# A nanobody against an Acidobacteriota anti-sigma factor antagonist

A lone aspartate is the only acidic residue in this site on the anti-sigma factor antagonist from Acidobacteriota bacterium. It sits in a loop beside a largely hydrophobic helical surface. All structures and binding outcomes here were computed, and none was measured.

Target sequence: MIVGERRIGDVTVLDLKGRLVFDEGDAVLREHINALVEGGRTHIVLNLLDVTYVDSCGIGVLVSKFVSLRRKGGDLRLVHVTPRSRRLMEITKLMDVFRIFESEAEAIASFSGEPAA

Starting nanobody: QVQLVESGGGLVQPGGSLRLSCAASGFTLSDYFLYWVRQAPGKGPEWLSHMYSGTGTIKYTDSVKGRFTISRDNAKNTLYLQMNSLKPDDTAVYYCVALGYEDGIKYYWGQGTQVTVSS

Predicted starting complex, target first:
Amino acid sequence: MIVGERRIGDVTVLDLKGRLVFDEGDAVLREHINALVEGGRTHIVLNLLDVTYVDSCGIGVLVSKFVSLRRKGGDLRLVHVTPRSRRLMEITKLMDVFRIFESEAEAIASFSGEPAA
Amino acid sequence: QVQLVESGGGLVQPGGSLRLSCAASGFTLSDYFLYWVRQAPGKGPEWLSHMYSGTGTIKYTDSVKGRFTISRDNAKNTLYLQMNSLKPDDTAVYYCVALGYEDGIKYYWGQGTQVTVSS
Repeated sequence: MIVGERRIGDVTVLDLKGRLVFDEGDAVLREHINALVEGGRTHIVLNLLDVTYVDSCGIGVLVSKFVSLRRKGGDLRLVHVTPRSRRLMEITKLMDVFRIFESEAEAIASFSGEPAA
Repeated sequence: QVQLVESGGGLVQPGGSLRLSCAASGFTLSDYFLYWVRQAPGKGPEWLSHMYSGTGTIKYTDSVKGRFTISRDNAKNTLYLQMNSLKPDDTAVYYCVALGYEDGIKYYWGQGTQVTVSS
């Protein structure tokens, strides 16, 4: 899995491409978000458009990092959740955990007025 | 050993109240996403309420919203479900469920407690 990073003000957009699965995509994403948090960036938008496959370990890392970011006053917000990713989140009863947006502009704007990280 | 033990079920008349408890051992409840689930005879499981670790988020299904309240006591490592204005349709086995997410998605279920609402 490849992670692209874009910074728009205090919001970081991560463009995920490939497989968000055990011992591959989950590790890459965990390390990337951990580095952002260590650098003081806690307003994160995940772009899931190009995620081709996700498993329970991939969903697990999304939940783990969401909790970590929320504990630091930030958030993990999602855009372009594919039908496959949505189905897995529904089955695992995690669909209501995340704020999900249909456009990146809306996801970025959702952080306006949030406390600084 | 992760363990969840429900208690507080019983027979109650319509309009009555019950408080269910779920005592956890072998893990810290505040590190988990927590749920109350019920299963009525001949029906599939209904996921009633959700409490998400570290976020303060609480959600309810429409059938119990306004009547049931989920809460947690971290000092006692115990999850609660306060059930008010009980109806015969609330008759079910009630389960406490904890969802772990550190090594993939894992569910831990209690044994369940019977709630019966009848005249």

Numbering runs sequentially along each chain rather than following an antibody scheme. In the starting model, the binder's F33 lay against the target's V63, V67, L94 and V97, while binder D31 formed a salt bridge with target R71. CDR2 reached the target's R70, D96 and V97, and CDR3 stretched from the helical S56, I59, V63 and S64 across to T92 and L94.

Each variant was made from the best design so far, called the reference, and compared with it. All mutations were in the binder.

## Variant 1: T55I

T55I was predicted to outperform the starting design and became the reference. In CDR2, the threonine had rested against the target's R70. Isoleucine kept that contact and also reached F66. Trading a hydroxyl for more hydrocarbon probably suited the aromatic ring and the aliphatic stem of the arginine.

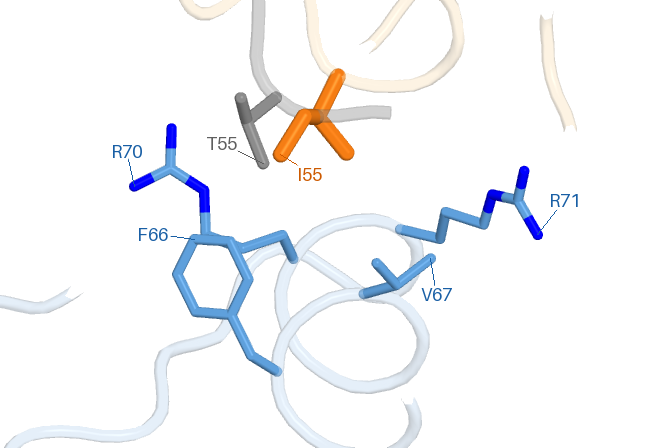
T55I near target F66, V67, R70 and R71, with the old side chain gray, the new one orange and target residues blue. Dashes in these pictures mark polar contacts in a single prediction; the discussion ignores those that don't recur across predictions.

## Variant 2: Y101F, D103Y

With Y101F and D103Y in CDR3, the modelled target was engaged less well, and the reference stayed. F101 met the target's V63, S64 and V67 just as the tyrosine had, and position 103 made no lasting contact in either form. However, the binder's F33 and I105 both lost target L94. Poorer coverage of that leucine may have mattered, though neither mutation could be singled out.

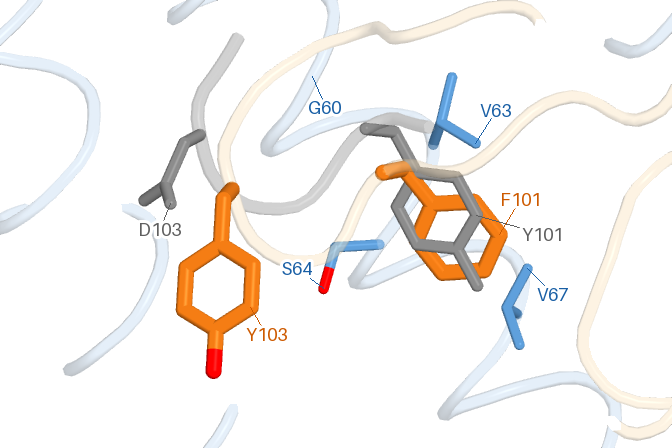
The Y101F, D103Y variant, with target G60, V63, S64 and V67.

## Variant 3: S30D, Y107L

S30D with Y107L stabilized the predicted complex, and both were carried forward. Position 30 in CDR1 only grazed the target's R71 before and after, though an aspartate could attract it at a distance. In CDR3, L107 gave up the tyrosine's contact with target T92, including a hydrogen bond to its backbone. Binder I55 gained target V67, but the contacts did not fully explain the improvement.

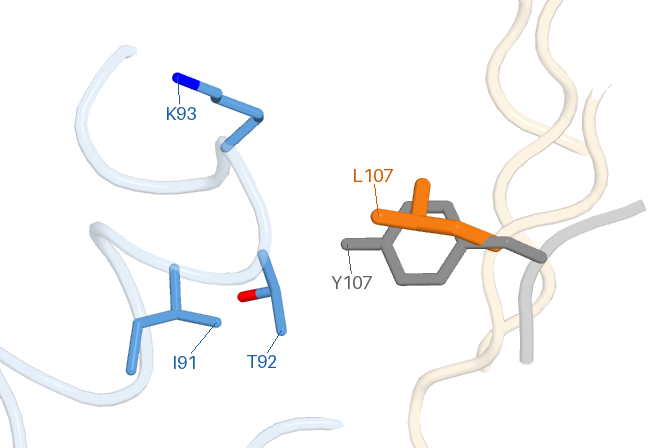
Y107L beside target I91, T92 and K93.

## Variant 4: G54L, Y101F, K106R

G54L, Y101F and K106R together were predicted to weaken binding greatly and were dropped. In CDR2, G54 had been just within reach of the target's R71. The leucine settled on target V67, which binder I55 lost. F101 retained target V63 and S64, and CDR3 position 106 stayed clear of the target. These modest changes did not account for so large a loss.

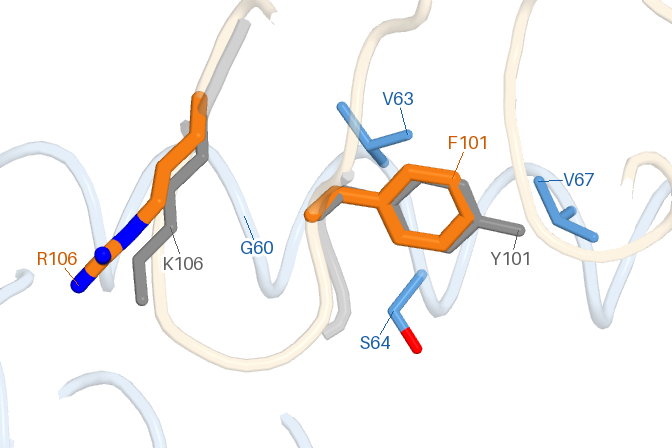
The variant carrying Y101F and K106R, with target G60, V63, S64 and V67.

## Variant 5: Y101F, I105V

Y101F and I105V left the nanobody a far weaker predicted binder, so the reference stood. F101 again kept its partners. V105 preserved the backbone-to-backbone hydrogen bond with target S56 and the contacts with S56, I59 and T92, but the shorter side chain lost G60 and L94.

The binder's F33, Y52 and I55 also lost target L94, V97 and V67, respectively. New contacts from binder Y35 to target K93 and from binder Y52 to target V67 apparently did not compensate.

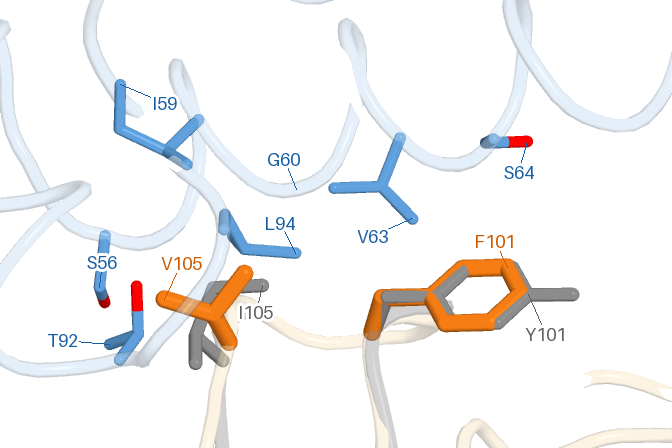
I105V and Y101F among target S56, I59, G60, V63, S64, T92 and L94.

## Variant 6: G54L

When G54L was introduced alone, computed binding weakened, and the variant was set aside. The leucine lay against the target's V67 and R71, and binder L99 gained target T92, but binder I55 again lost V67. Leucine restricts a backbone more than glycine does, and in these surroundings the added contacts may not have repaid the cost of fitting it in.

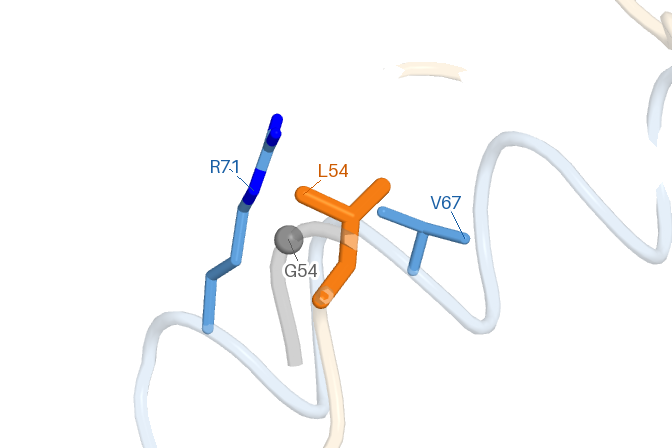
G54L next to target V67 and R71.

## Variant 7: D30W, Y101L, G104V

The variant carrying D30W, Y101L and G104V fell far below the reference in predicted binding and was discarded. It could not be placed reliably on the target, so its contacts were unknown. The mutations added bulk near the target's R71, removed the ring lying on V63 and S64, and replaced a CDR3 glycine close to S56 and C57. Any of these could have disturbed the fit.

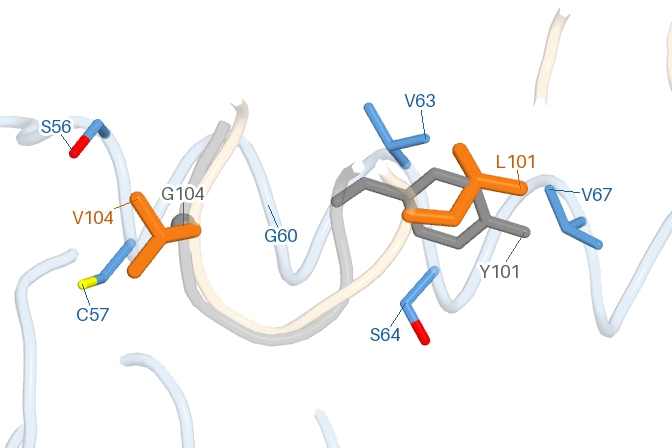
Y101L and G104V, with target S56, C57, G60, V63, S64 and V67.

## Variant 8: G54L, I105V

With G54L and I105V in place, the target was predicted to be held less well, and the reference was retained. L54 reached the target's V67. V105 lost target G60 but kept S56, I59, T92 and L94, along with the backbone hydrogen bond. This time binder I55 did not lose V67, so competition for that valine could not explain every setback involving L54.

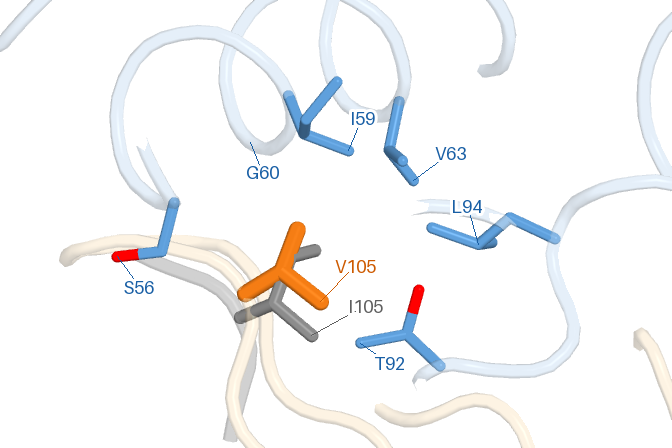
I105V with target S56, I59, G60, V63, T92 and L94.

## Variant 9: Y52I, G54L, I105V

Y52I, G54L and I105V stabilized the modelled complex, and this variant became the reference. In CDR2, I52 touched the target's V97 as the tyrosine had, while L54 covered V67 and R71. V105 kept its hydrogen bond but lost target G60 and L94. Binder Y35 gained target K93, including a hydrogen bond to its backbone.

Only Y52I separated this design from variant 8, so it made the difference in this background. A smaller residue at 52 may have given the loop room to seat L54.

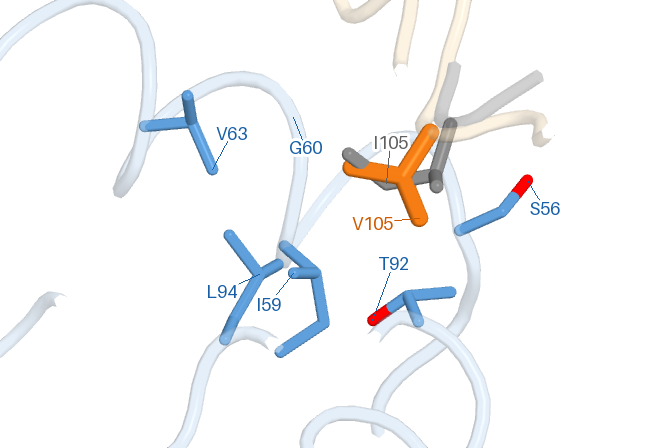
I105V in this variant, with target S56, I59, G60, V63, T92 and L94.

## Variant 10: Y101S

Y101S was predicted to weaken binding sharply and was not kept. The tyrosine had covered the target's V63 and S64, and with serine the model found no dependable binding arrangement. As the sole change, this suggested that the large ring helped anchor CDR3 on the helix in a way that a small polar side chain could not.

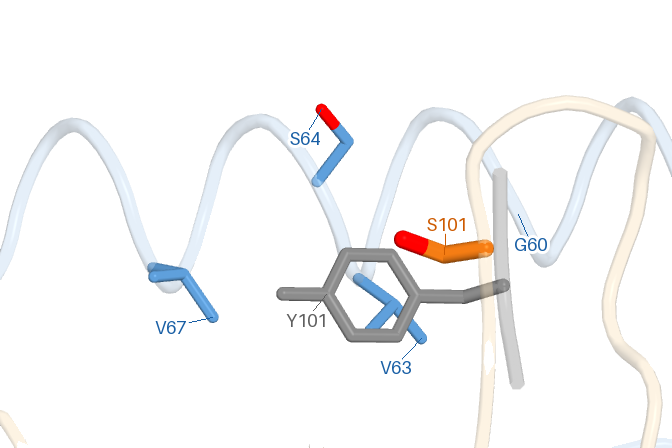
Y101S with target G60, V63, S64 and V67.

## Variant 11: H50R, D103Y

H50R and D103Y made the nanobody a stronger predicted binder, and both were carried forward. In CDR2, H50 had only brushed the target's V97. The longer, positively charged arginine formed a salt bridge with target D96, and binder K59 formed one too. Position 103 remained at the fringe of target C57.

The gain came although binder Y35 lost target K93 and binder I52 lost target V97. Charge pairing was the likeliest cause, but H50R was not tested alone.

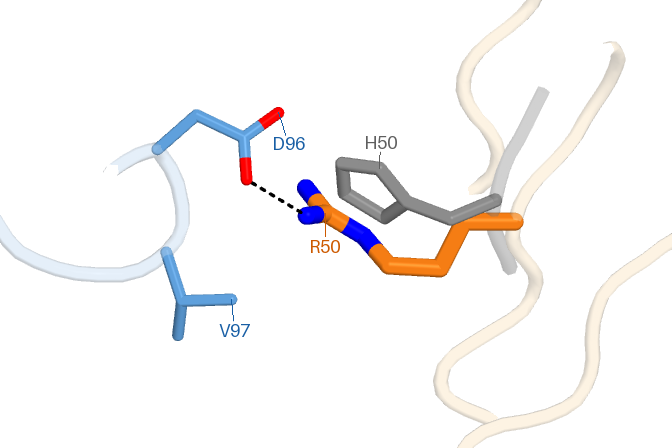
H50R beside target D96 and V97.

## Variant 12: L29I, R50H, K106R

When L29I, R50H and K106R were introduced, computed binding weakened greatly, and the reference stayed. Positions 29 and 106 made no persistent target contact before or after. With histidine back at 50, neither that position nor binder K59 bridged to target D96, while binder Y35 and I52 regained target K93 and V97. This reversal supported the value of the salt bridges, although the other mutations could have acted indirectly.

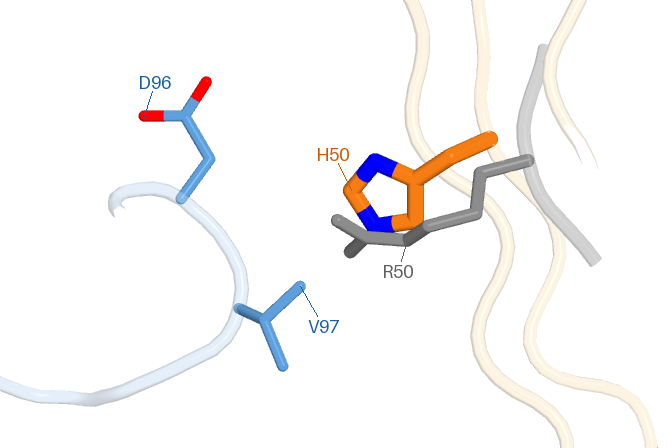
R50H beside target D96 and V97.

## Variant 13: F33Y, I55W, V105M

The variant with F33Y, I55W and V105M underperformed the reference by a wide predicted margin and was dropped. No trustworthy placement emerged. Each mutation enlarged a residue already in contact with the target: F33 at V63, V67, L94 and V97, I55 at F66, V67 and R70, and V105 at S56, I59 and T92. Crowding was plausible, as was the cost of burying a new hydroxyl at 33.

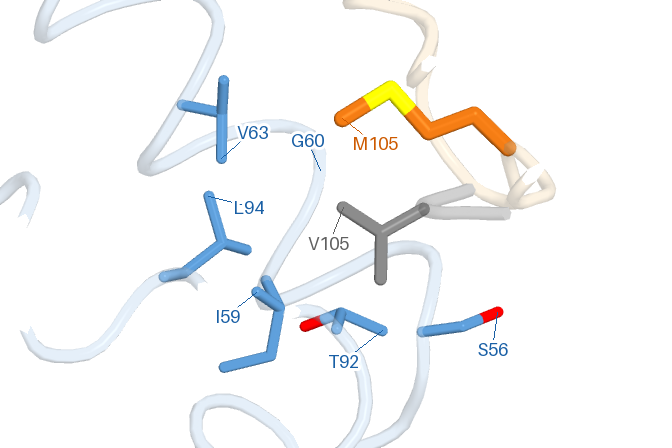
V105M with target S56, I59, G60, V63, T92 and L94, the variant laid onto the earlier design's pose.

## Variant 14: F33I

With F33I in CDR1, the modelled target was engaged less well, so phenylalanine was retained. Its ring had spanned the target's V63, V67, L94 and V97, whereas isoleucine only skimmed V63 and L94. Binder L107 lost the contact it had by then made with target T92, and binder Y35 regained target K93. Hydrophobicity alone seemed insufficient here without the ring's reach.

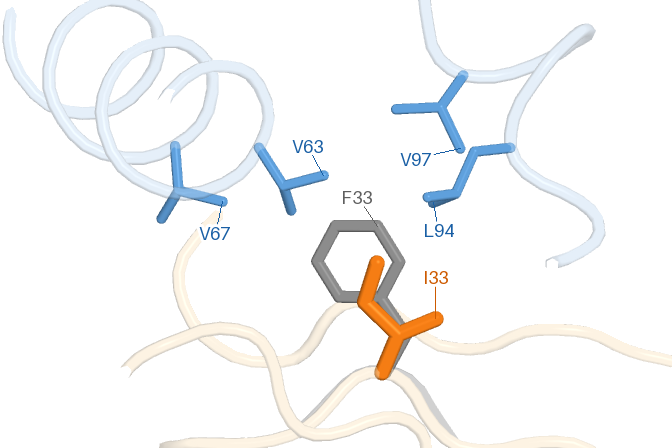
F33I facing target V63, V67, L94 and V97.

## Variant 15: L99I, Y101S

L99I with Y101S strongly destabilized the predicted complex, and neither was kept. In CDR3, L99 had rested on the target's L94, but its beta-branched isomer merely approached T92 and K93. S101 met target G60 and V63 and lost S64. Binder V105 no longer nestled against target S56, though binder Y35 gained a hydrogen bond to the target's K93 backbone. Y101S had been very costly alone, so the share due to L99I was unclear.

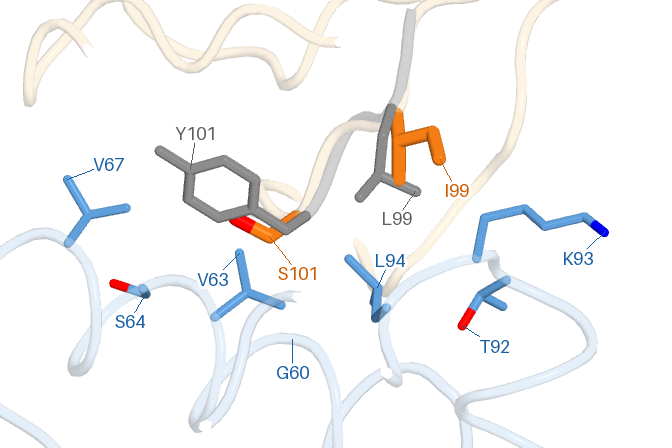
Y101S and L99I with target G60, V63, S64, V67, T92, K93 and L94.

## Variant 16: L99V, Y101F, Y103L

L99V, Y101F and Y103L were predicted to weaken binding severely, leaving the reference unchanged. The shorter V99 lost the target's L94. F101 left target S64 and lay against G60, V63 and L94, while L103 reached target F22 and binder L107 lost target T92. CDR3 appeared to have shifted, and its new hydrophobic contacts did not seem to replace the old ones.

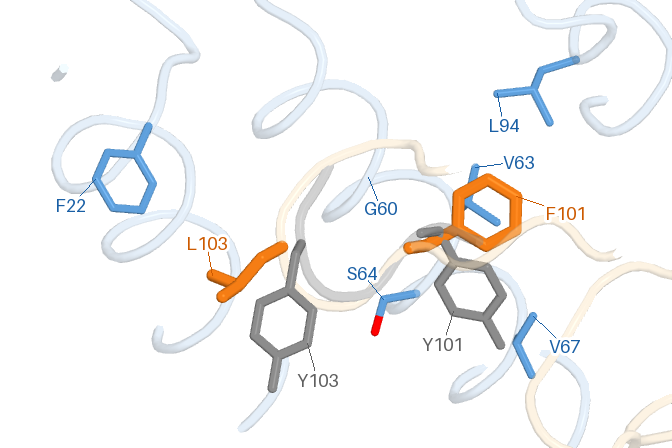
Y101F and Y103L with target F22, G60, V63, S64, V67 and L94.

## What the target wants from a binder

The best design was variant 11, which carried S30D, H50R, Y52I, G54L, T55I, D103Y, I105V and Y107L. It was predicted to bind far better than the start, with a confidently modelled interface.

Final nanobody: QVQLVESGGGLVQPGGSLRLSCAASGFTLDDYFLYWVRQAPGKGPEWLSRMISLIGTIKYTDSVKGRFTISRDNAKNTLYLQMNSLKPDDTAVYYCVALGYEYGVKLYWGQGTQVTVSS

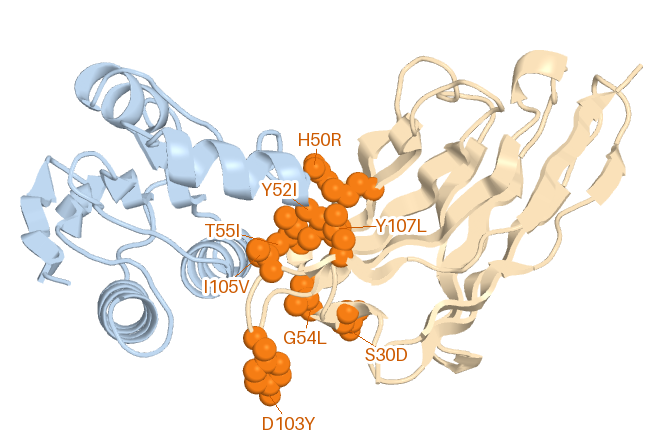
The final complex, with the target pale blue, the binder pale orange and the side chains that differ from the start as orange spheres.

The predictions favored aromatic rings over the target's hydrophobic core patch: binder F33 across V63, V67, L94 and V97, and binder Y101 on V63 and S64. Every variant with phenylalanine at 101 did worse, hinting at a role for the hydroxyl, but that mutation never appeared alone.

Around these rings, the models favored aliphatic side chains. Binder I55 covered target F66, V67 and R70. Binder L54 lay on target V67 and R71, with a backbone hydrogen bond to R71, but appeared in an improved design only alongside I52. In CDR3, L99 met target L94, L107 met target T92, and V105 met target S56, I59 and T92 while pairing with the S56 backbone. At the target's loop, the predictions favored positive charge from binder R50 and K59 facing D96, with framework W47 resting on target K93.

The computed results argued against shrinking the binder's rings at 33 and 101, giving up the salt bridges to target D96, or enlarging several interface residues at once.